# A nanobody against a bacterial SCP2 domain-containing protein

The starting design was a nanobody (VHH) set against a bacterial SCP2 domain-containing protein.

Target sequence: MVKRTIHGGPPAAHAIEHLADTVHADPALLHRGRFVDLEWLWEIGETPYHVRIQNGFIAELVRGPVLMRSWVFAIRGPVESWERFWAPVPKPGWHDLFAMTRTGRATVEGELQPLMANLRYFKDVLAAPRAMEDH

Starting design: QVQLQESGGGLVQAGGSLRLSCAASGRTLSDYDMGWYRQAPGKERELVATIRDNGKAYYADSVRGRFTIARDNAKNTVYLQMNSLNPEDTAVYYCNAIDDYSEDDDPPTYWGQGTQVTVSS

Co-folded model of the target and the binder:
Amino acid sequence: MVKRTIHGGPPAAHAIEHLADTVHADPALLHRGRFVDLEWLWEIGETPYHVRIQNGFIAELVRGPVLMRSWVFAIRGPVESWERFWAPVPKPGWHDLFAMTRTGRATVEGELQPLMANLRYFKDVLAAPRAMEDH
Amino acid sequence: QVQLQESGGGLVQAGGSLRLSCAASGRTLSDYDMGWYRQAPGKERELVATIRDNGKAYYADSVRGRFTIARDNAKNTVYLQMNSLNPEDTAVYYCNAIDDYSEDDDPPTYWGQGTQVTVSS
Repeated sequence: MVKRTIHGGPPAAHAIEHLADTVHADPALLHRGRFVDLEWLWEIGETPYHVRIQNGFIAELVRGPVLMRSWVFAIRGPVESWERFWAPVPKPGWHDLFAMTRTGRATVEGELQPLMANLRYFKDVLAAPRAMEDH
Repeated sequence: QVQLQESGGGLVQAGGSLRLSCAASGRTLSDYDMGWYRQAPGKERELVATIRDNGKAYYADSVRGRFTIARDNAKNTVYLQMNSLNPEDTAVYYCNAIDDYSEDDDPPTYWGQGTQVTVSS
């Protein structure tokens, strides 16, 4: 059983622990990512996570920092930003990745073309914890 | 539009084997990404295995090495061979298909009705 935080979303540790299972349970999402083959960094608070994608599947998810491990792009933000973003119906300003970046609630860096070319896939992966049930 | 029908489920003792079949009608499966998903009572649906239209397969960690997905385009059928079954494999198993050549960015996902697999200890 997981309780949603006061910001509406699940705790970050729970979100990360169940991310692959949640993404893989959605065949439409896997299909949208069928051409994605890269590693990216998701930093939640002070914890970086390396996420390796192979044909839309999360092939590996590694809690960093990991010395000498590269990534194509990084998406970073404090824990509160992600907990608000993961609310079932997030409030304006926390509802979309670029709403958060415009107001300094998250940042994106690195090679942005692969992110932008697959934006719907990555936004759906970022939002996958919204579906995690509070039991 | 494709219609999917699963078969081959049933009751089996732990350590046993079953082969599930997913037969398609309406369209040929050669252009589809196919998958097997399962849902146990009180649990969320989870991926078991998928096979892309080019034949590349992916397996959930919990079944890797025990289950094999294969397609037979001549019979318009996808199979799931399940070996070394244990009680935690008990679930309704669903076949799905997504048209890999659809013009729609969100092509529809087609699902079968499911087949029950029960593994007794």

Nothing was measured experimentally; structures and binding effects alike are computational predictions. Numbering runs sequentially along each chain and follows no antibody scheme.

The binder used both framework and loops. Its framework met the target's His24, Ala25, Pro27 and Phe57, while CDR2 reached Arg34, Asn55 and Phe57. CDR3 lay against the target's helical residues Pro27 and His31 and formed salt bridges with Arg32, Arg34 and Arg120.

1. Predicted engagement of the target by the Y58G mutant waned sharply. In the starting design, Tyr58 of CDR2 rested against the target's Phe57, whereas the mutant could not be placed with confidence. Glycine has no side chain and loosens the backbone, so the loss of aromatic packing probably contributed.

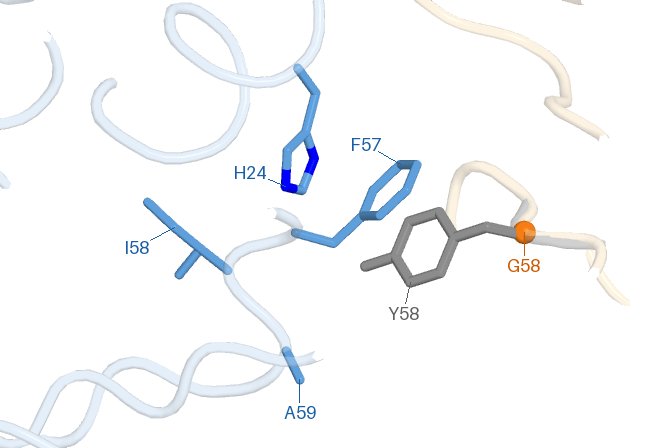
Y58G beside target His24, Phe57, Ile58 and Ala59, with the old side chain gray, the new residue orange and the target's residues blue. Here and below, any dashes link polar atoms that lie close in one sampled model; the text counts only contacts that most of the models share.

2. The binder bearing I98M was predicted to engage the target far less tightly than the running best. Ile98 in CDR3 had fitted against the target's Pro27 and His31, and no reliable pose emerged with methionine. Both residues are hydrophobic, which suggested that the compact, branched shape of isoleucine mattered.

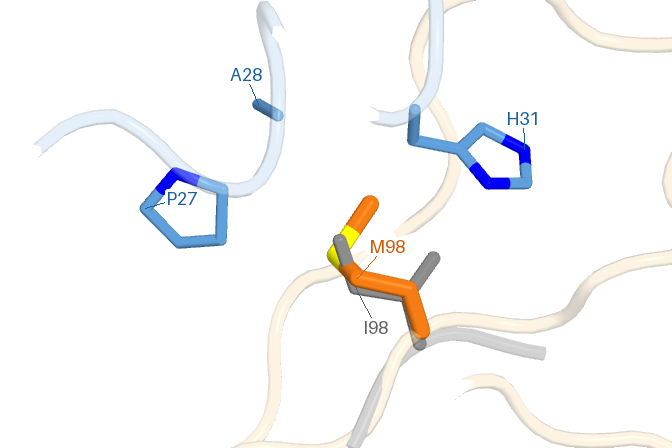
I98M with target Pro27, Ala28 and His31.

3. With D33T in place, the binder was predicted to underperform the running best by a wide margin. Asp33 in CDR1 had only grazed the target's His31 and Arg34, and the mutant's placement was uncertain. Such slight contacts did not explain so large an effect.

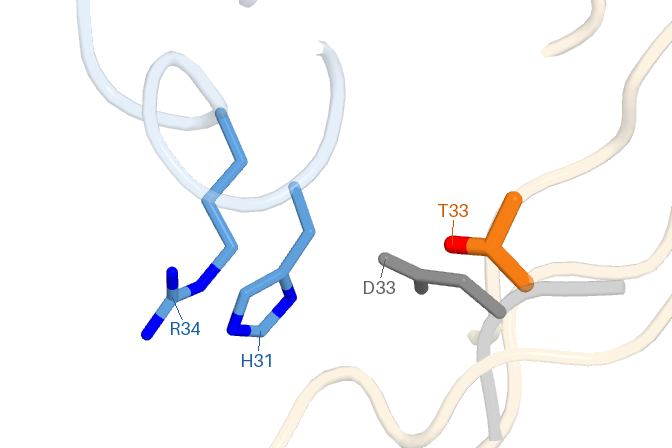
D33T with target His31 and Arg34.

4. Modelled engagement by the D106K mutant waned. Asp106 in CDR3 had formed salt bridges with the target's Arg32 and Arg120, while lysine merely brushed Ala28 and Arg32. Hydrogen bonds appeared elsewhere, from binder Arg52 to the target's Leu30 backbone, from binder Asp100 to His31, and from the binder's Asp105 backbone to Arg32. These apparently could not make up for reversing a charge beside the arginines.

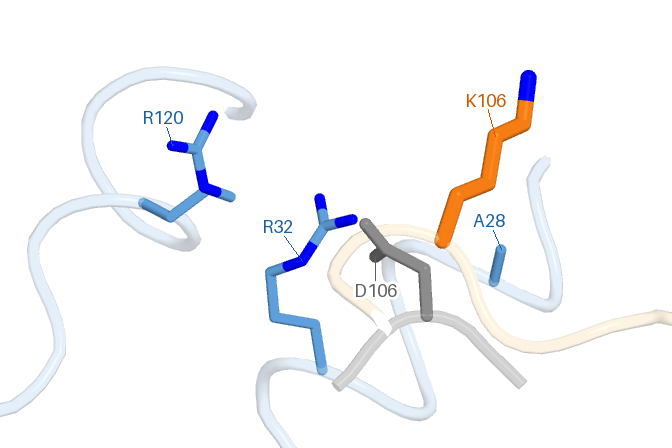
D106K with target Ala28, Arg32 and Arg120.

5. The binder bearing P107Q was expected to engage the target less tightly than the running best. Pro107 in CDR3 had leaned on the target's His31, and glutamine left the complex poorly defined. Proline offers a nonpolar ring and restrains the backbone, and either property may have been missed.

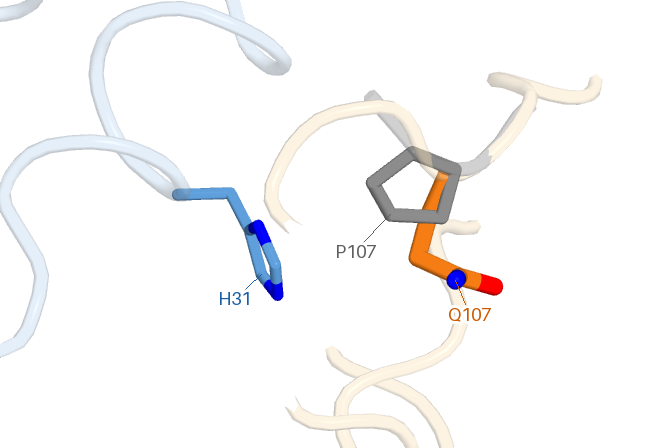
P107Q with target His31.

6. With R52V in place, the binder fell far below the running best in the predictions. Arg52 in CDR2 had lain against the target's Arg34 and hydrogen bonded to the backbone of Asn55. The mutant gave no dependable pose, but a short side chain without a hydrogen bond donor presumably could not fill that role.

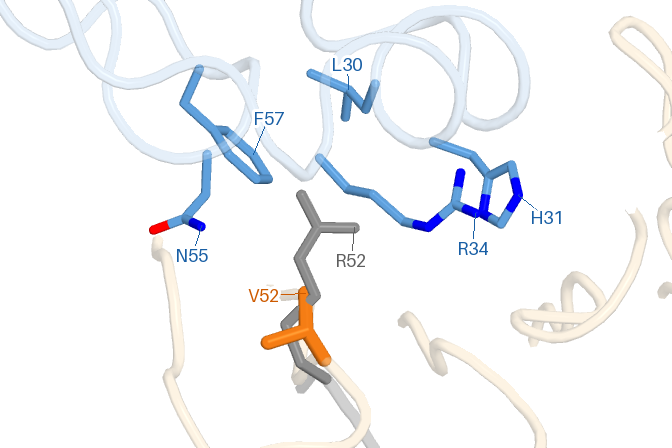
R52V with target Leu30, His31, Arg34, Asn55 and Phe57.

7. Computed engagement by the R52I mutant waned, though less severely than with valine. Its binding arrangement was also unresolved. Isoleucine is a little larger, but neither side chain can hydrogen bond to the target's Asn55, so both results suggested a need for arginine's reach and polar tip.

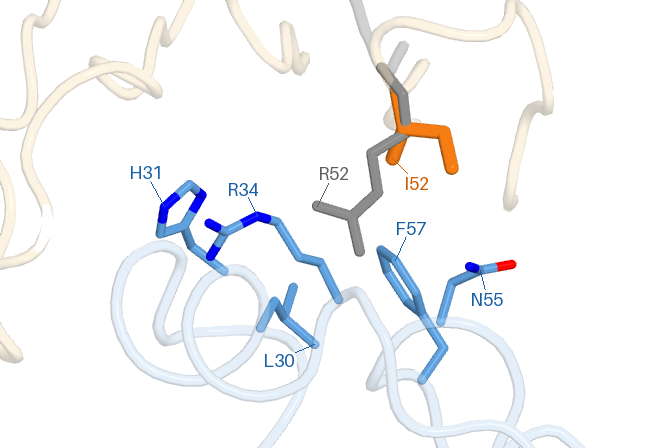
R52I with target Leu30, His31, Arg34, Asn55 and Phe57.

8. The binder bearing D105R was predicted to hold the target less tightly than the running best. Asp105 in CDR3 had made only glancing contact with the target's Arg32 and Arg120, and the mutant had no trustworthy placement. Charges act without close contact, so repulsion from those arginines was a plausible cause.

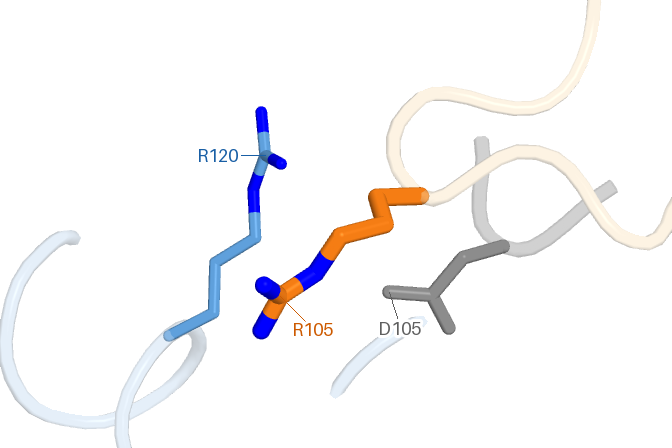
D105R with target Arg120.

9. With I98P in place, the modelled binder greatly underperformed the running best. The packing of Ile98 against the target's Pro27 and His31 gave way to an uncertain pose. Besides changing the side chain's shape, proline removes a backbone hydrogen bond donor and may have distorted the base of CDR3.

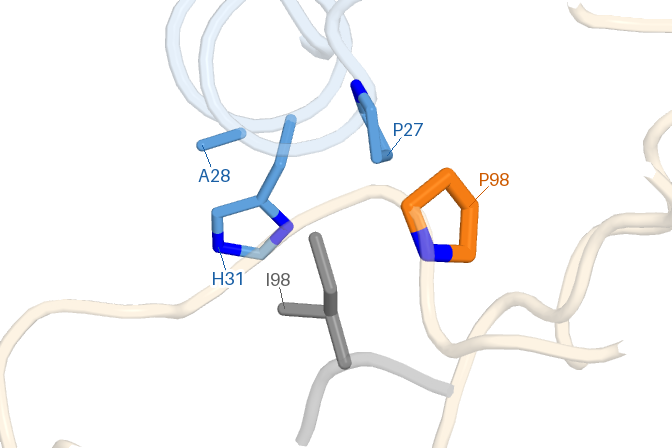
I98P laid onto the earlier design's pose, with target Pro27, Ala28 and His31.

10. Predicted engagement by the T109E mutant waned. Thr109 in CDR3 had just skimmed the target's Pro27 and Ala28, and the glutamate's contacts could not be established. Both target residues are nonpolar and probably offered little to a charged side chain.

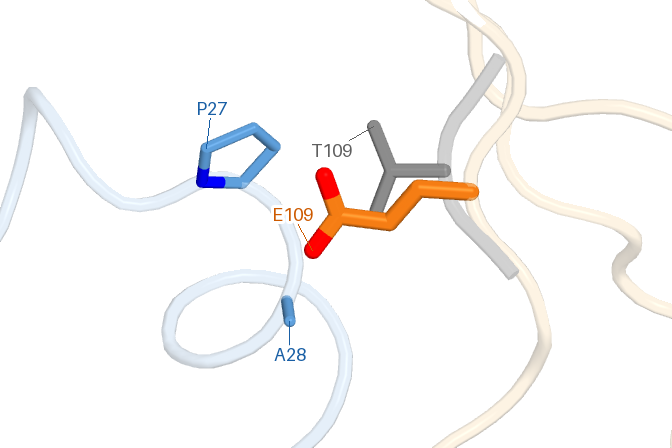
T109E with target Pro27 and Ala28.

11. The binder bearing I98A was computed to engage the target much less tightly than the running best. It had no convincing pose, and alanine was probably too small to cover the target's Pro27 and His31 as isoleucine had. Longer, cyclic and smaller replacements had all cost heavily, pointing to a close requirement for shape.

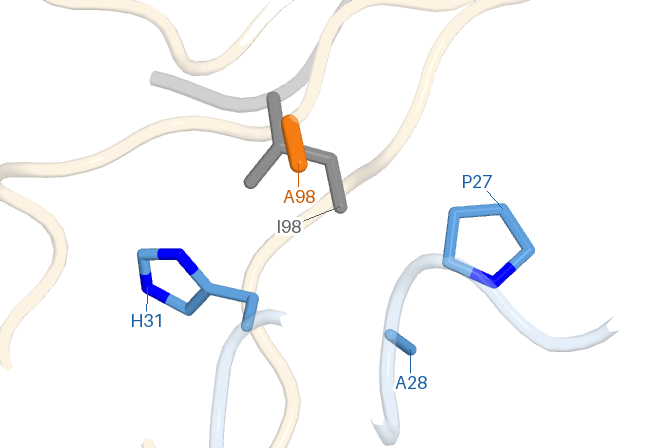
I98A with target Pro27, Ala28 and His31.

12. With D100L in place, the binder was expected to underperform the running best. Asp100 in CDR3 had packed against the target's His31 and formed a salt bridge with Arg34. The mutant's geometry remained unclear, but leucine cannot pair with a charge and likely suited this polar patch less well.

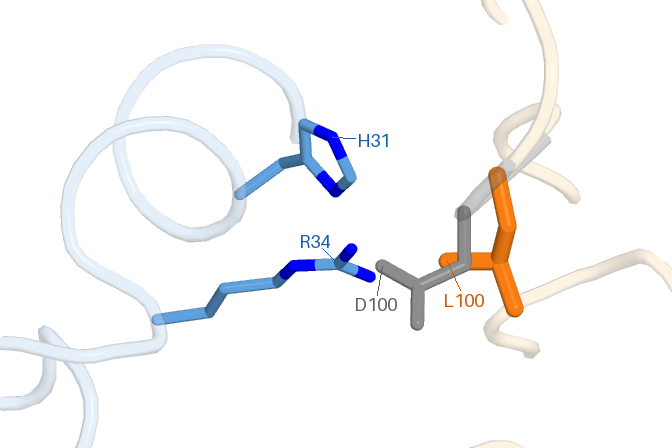
D100L with target His31 and Arg34.

13. Modelled engagement by the N96G mutant waned steeply. Asn96, at the start of CDR3, had sat against the target's Pro27, and the mutant could not be positioned reliably. Glycine may have both left a gap and made the foot of the loop too flexible.

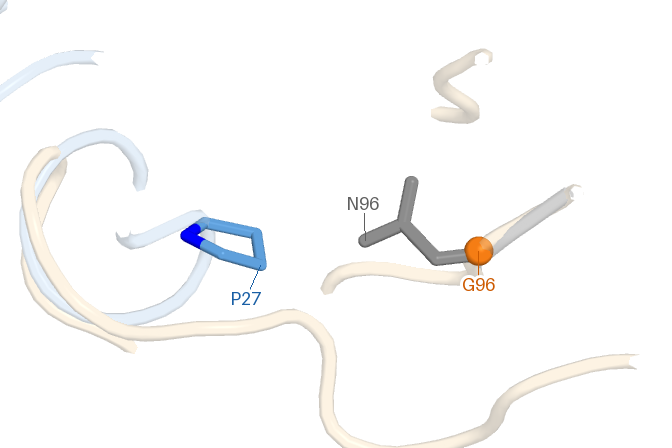
N96G laid onto the earlier design's pose, with target Pro27.

14. The binder bearing T109V was predicted to engage the target more tightly than the running best, until then still the starting design. Where threonine had hardly reached the target's Pro27 and Ala28, valine packed against Ala28. Valine keeps threonine's branched shape but exchanges its hydroxyl for a methyl group. Together with the glutamate result, this suggested a preference for a nonpolar side chain. T109V was carried forward.

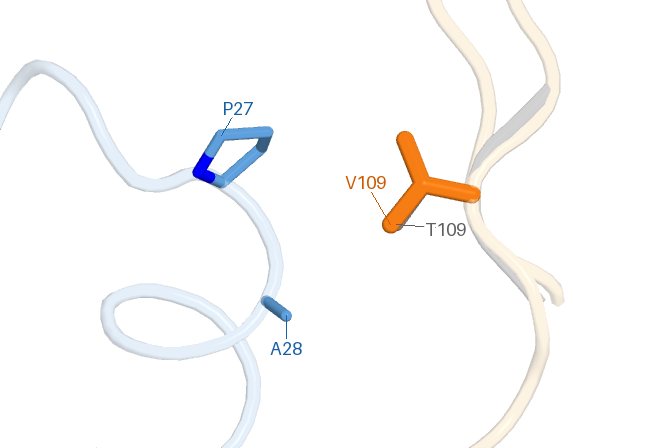
T109V with target Pro27 and Ala28.

15. With D33G in place alongside T109V, the binder was predicted to outperform the running best, and the replacement was kept. Asp33 had lightly touched the target's His31 and Arg34, while glycine made no lasting contact, but the contacts of CDR3 changed. The backbone of binder Ser102 gained hydrogen bonds to the target's His31 and Arg34, and that of binder Asp105 gained one to Arg32. The binder lost its Asp100 salt bridge to Arg34 and its Val109 packing against Ala28. Glycine may have given CDR3 room to settle differently, which branched threonine would not have done, although D33T was tried without T109V.

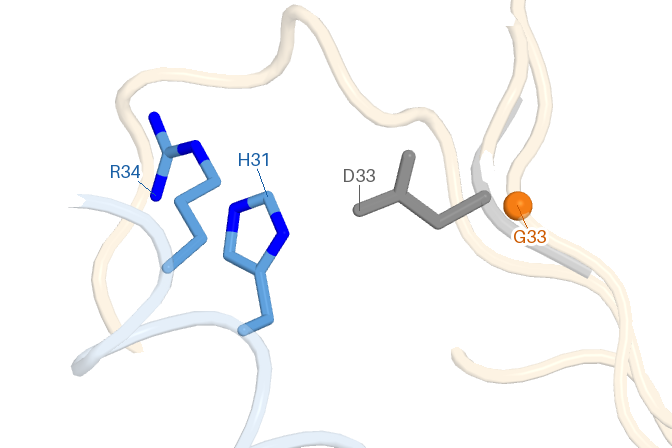
D33G with target His31 and Arg34.

The best design overall carried D33G and T109V. It was predicted to be far better than the start, and its interface was modelled with moderate confidence.

Final design: QVQLQESGGGLVQAGGSLRLSCAASGRTLSDYGMGWYRQAPGKERELVATIRDNGKAYYADSVRGRFTIARDNAKNTVYLQMNSLNPEDTAVYYCNAIDDYSEDDDPPVYWGQGTQVTVSS

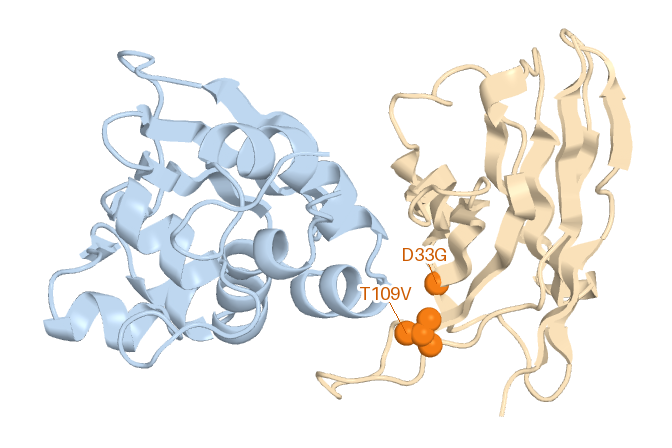
The whole final complex, with the target pale blue, the binder pale orange and the replacements D33G and T109V marked by orange spheres.

Against this target, the predictions favored close packing around Pro27, His31 and Phe57. On the binder, that meant aromatic Tyr58, branched Ile98, rigid Pro107 and nonpolar Val109, with Asn96 retained. They also favored long, polar Arg52 facing the target's Asn55, and acidic Asp100, Asp105 and Asp106 near its arginines, where the CDR3 backbone added hydrogen bonds once binder position 33 was glycine. The binder's Tyr37, Leu47, Thr50, Lys56 and Trp111 made contacts in both the starting and final designs but were never varied.

The changes the predictions disfavored in the binder were positive charge at 105 or 106, glutamate at 109, aliphatic residues at 52 or 100, glycine at 58 or 96, threonine at 33, glutamine at 107, and every tested replacement of Ile98.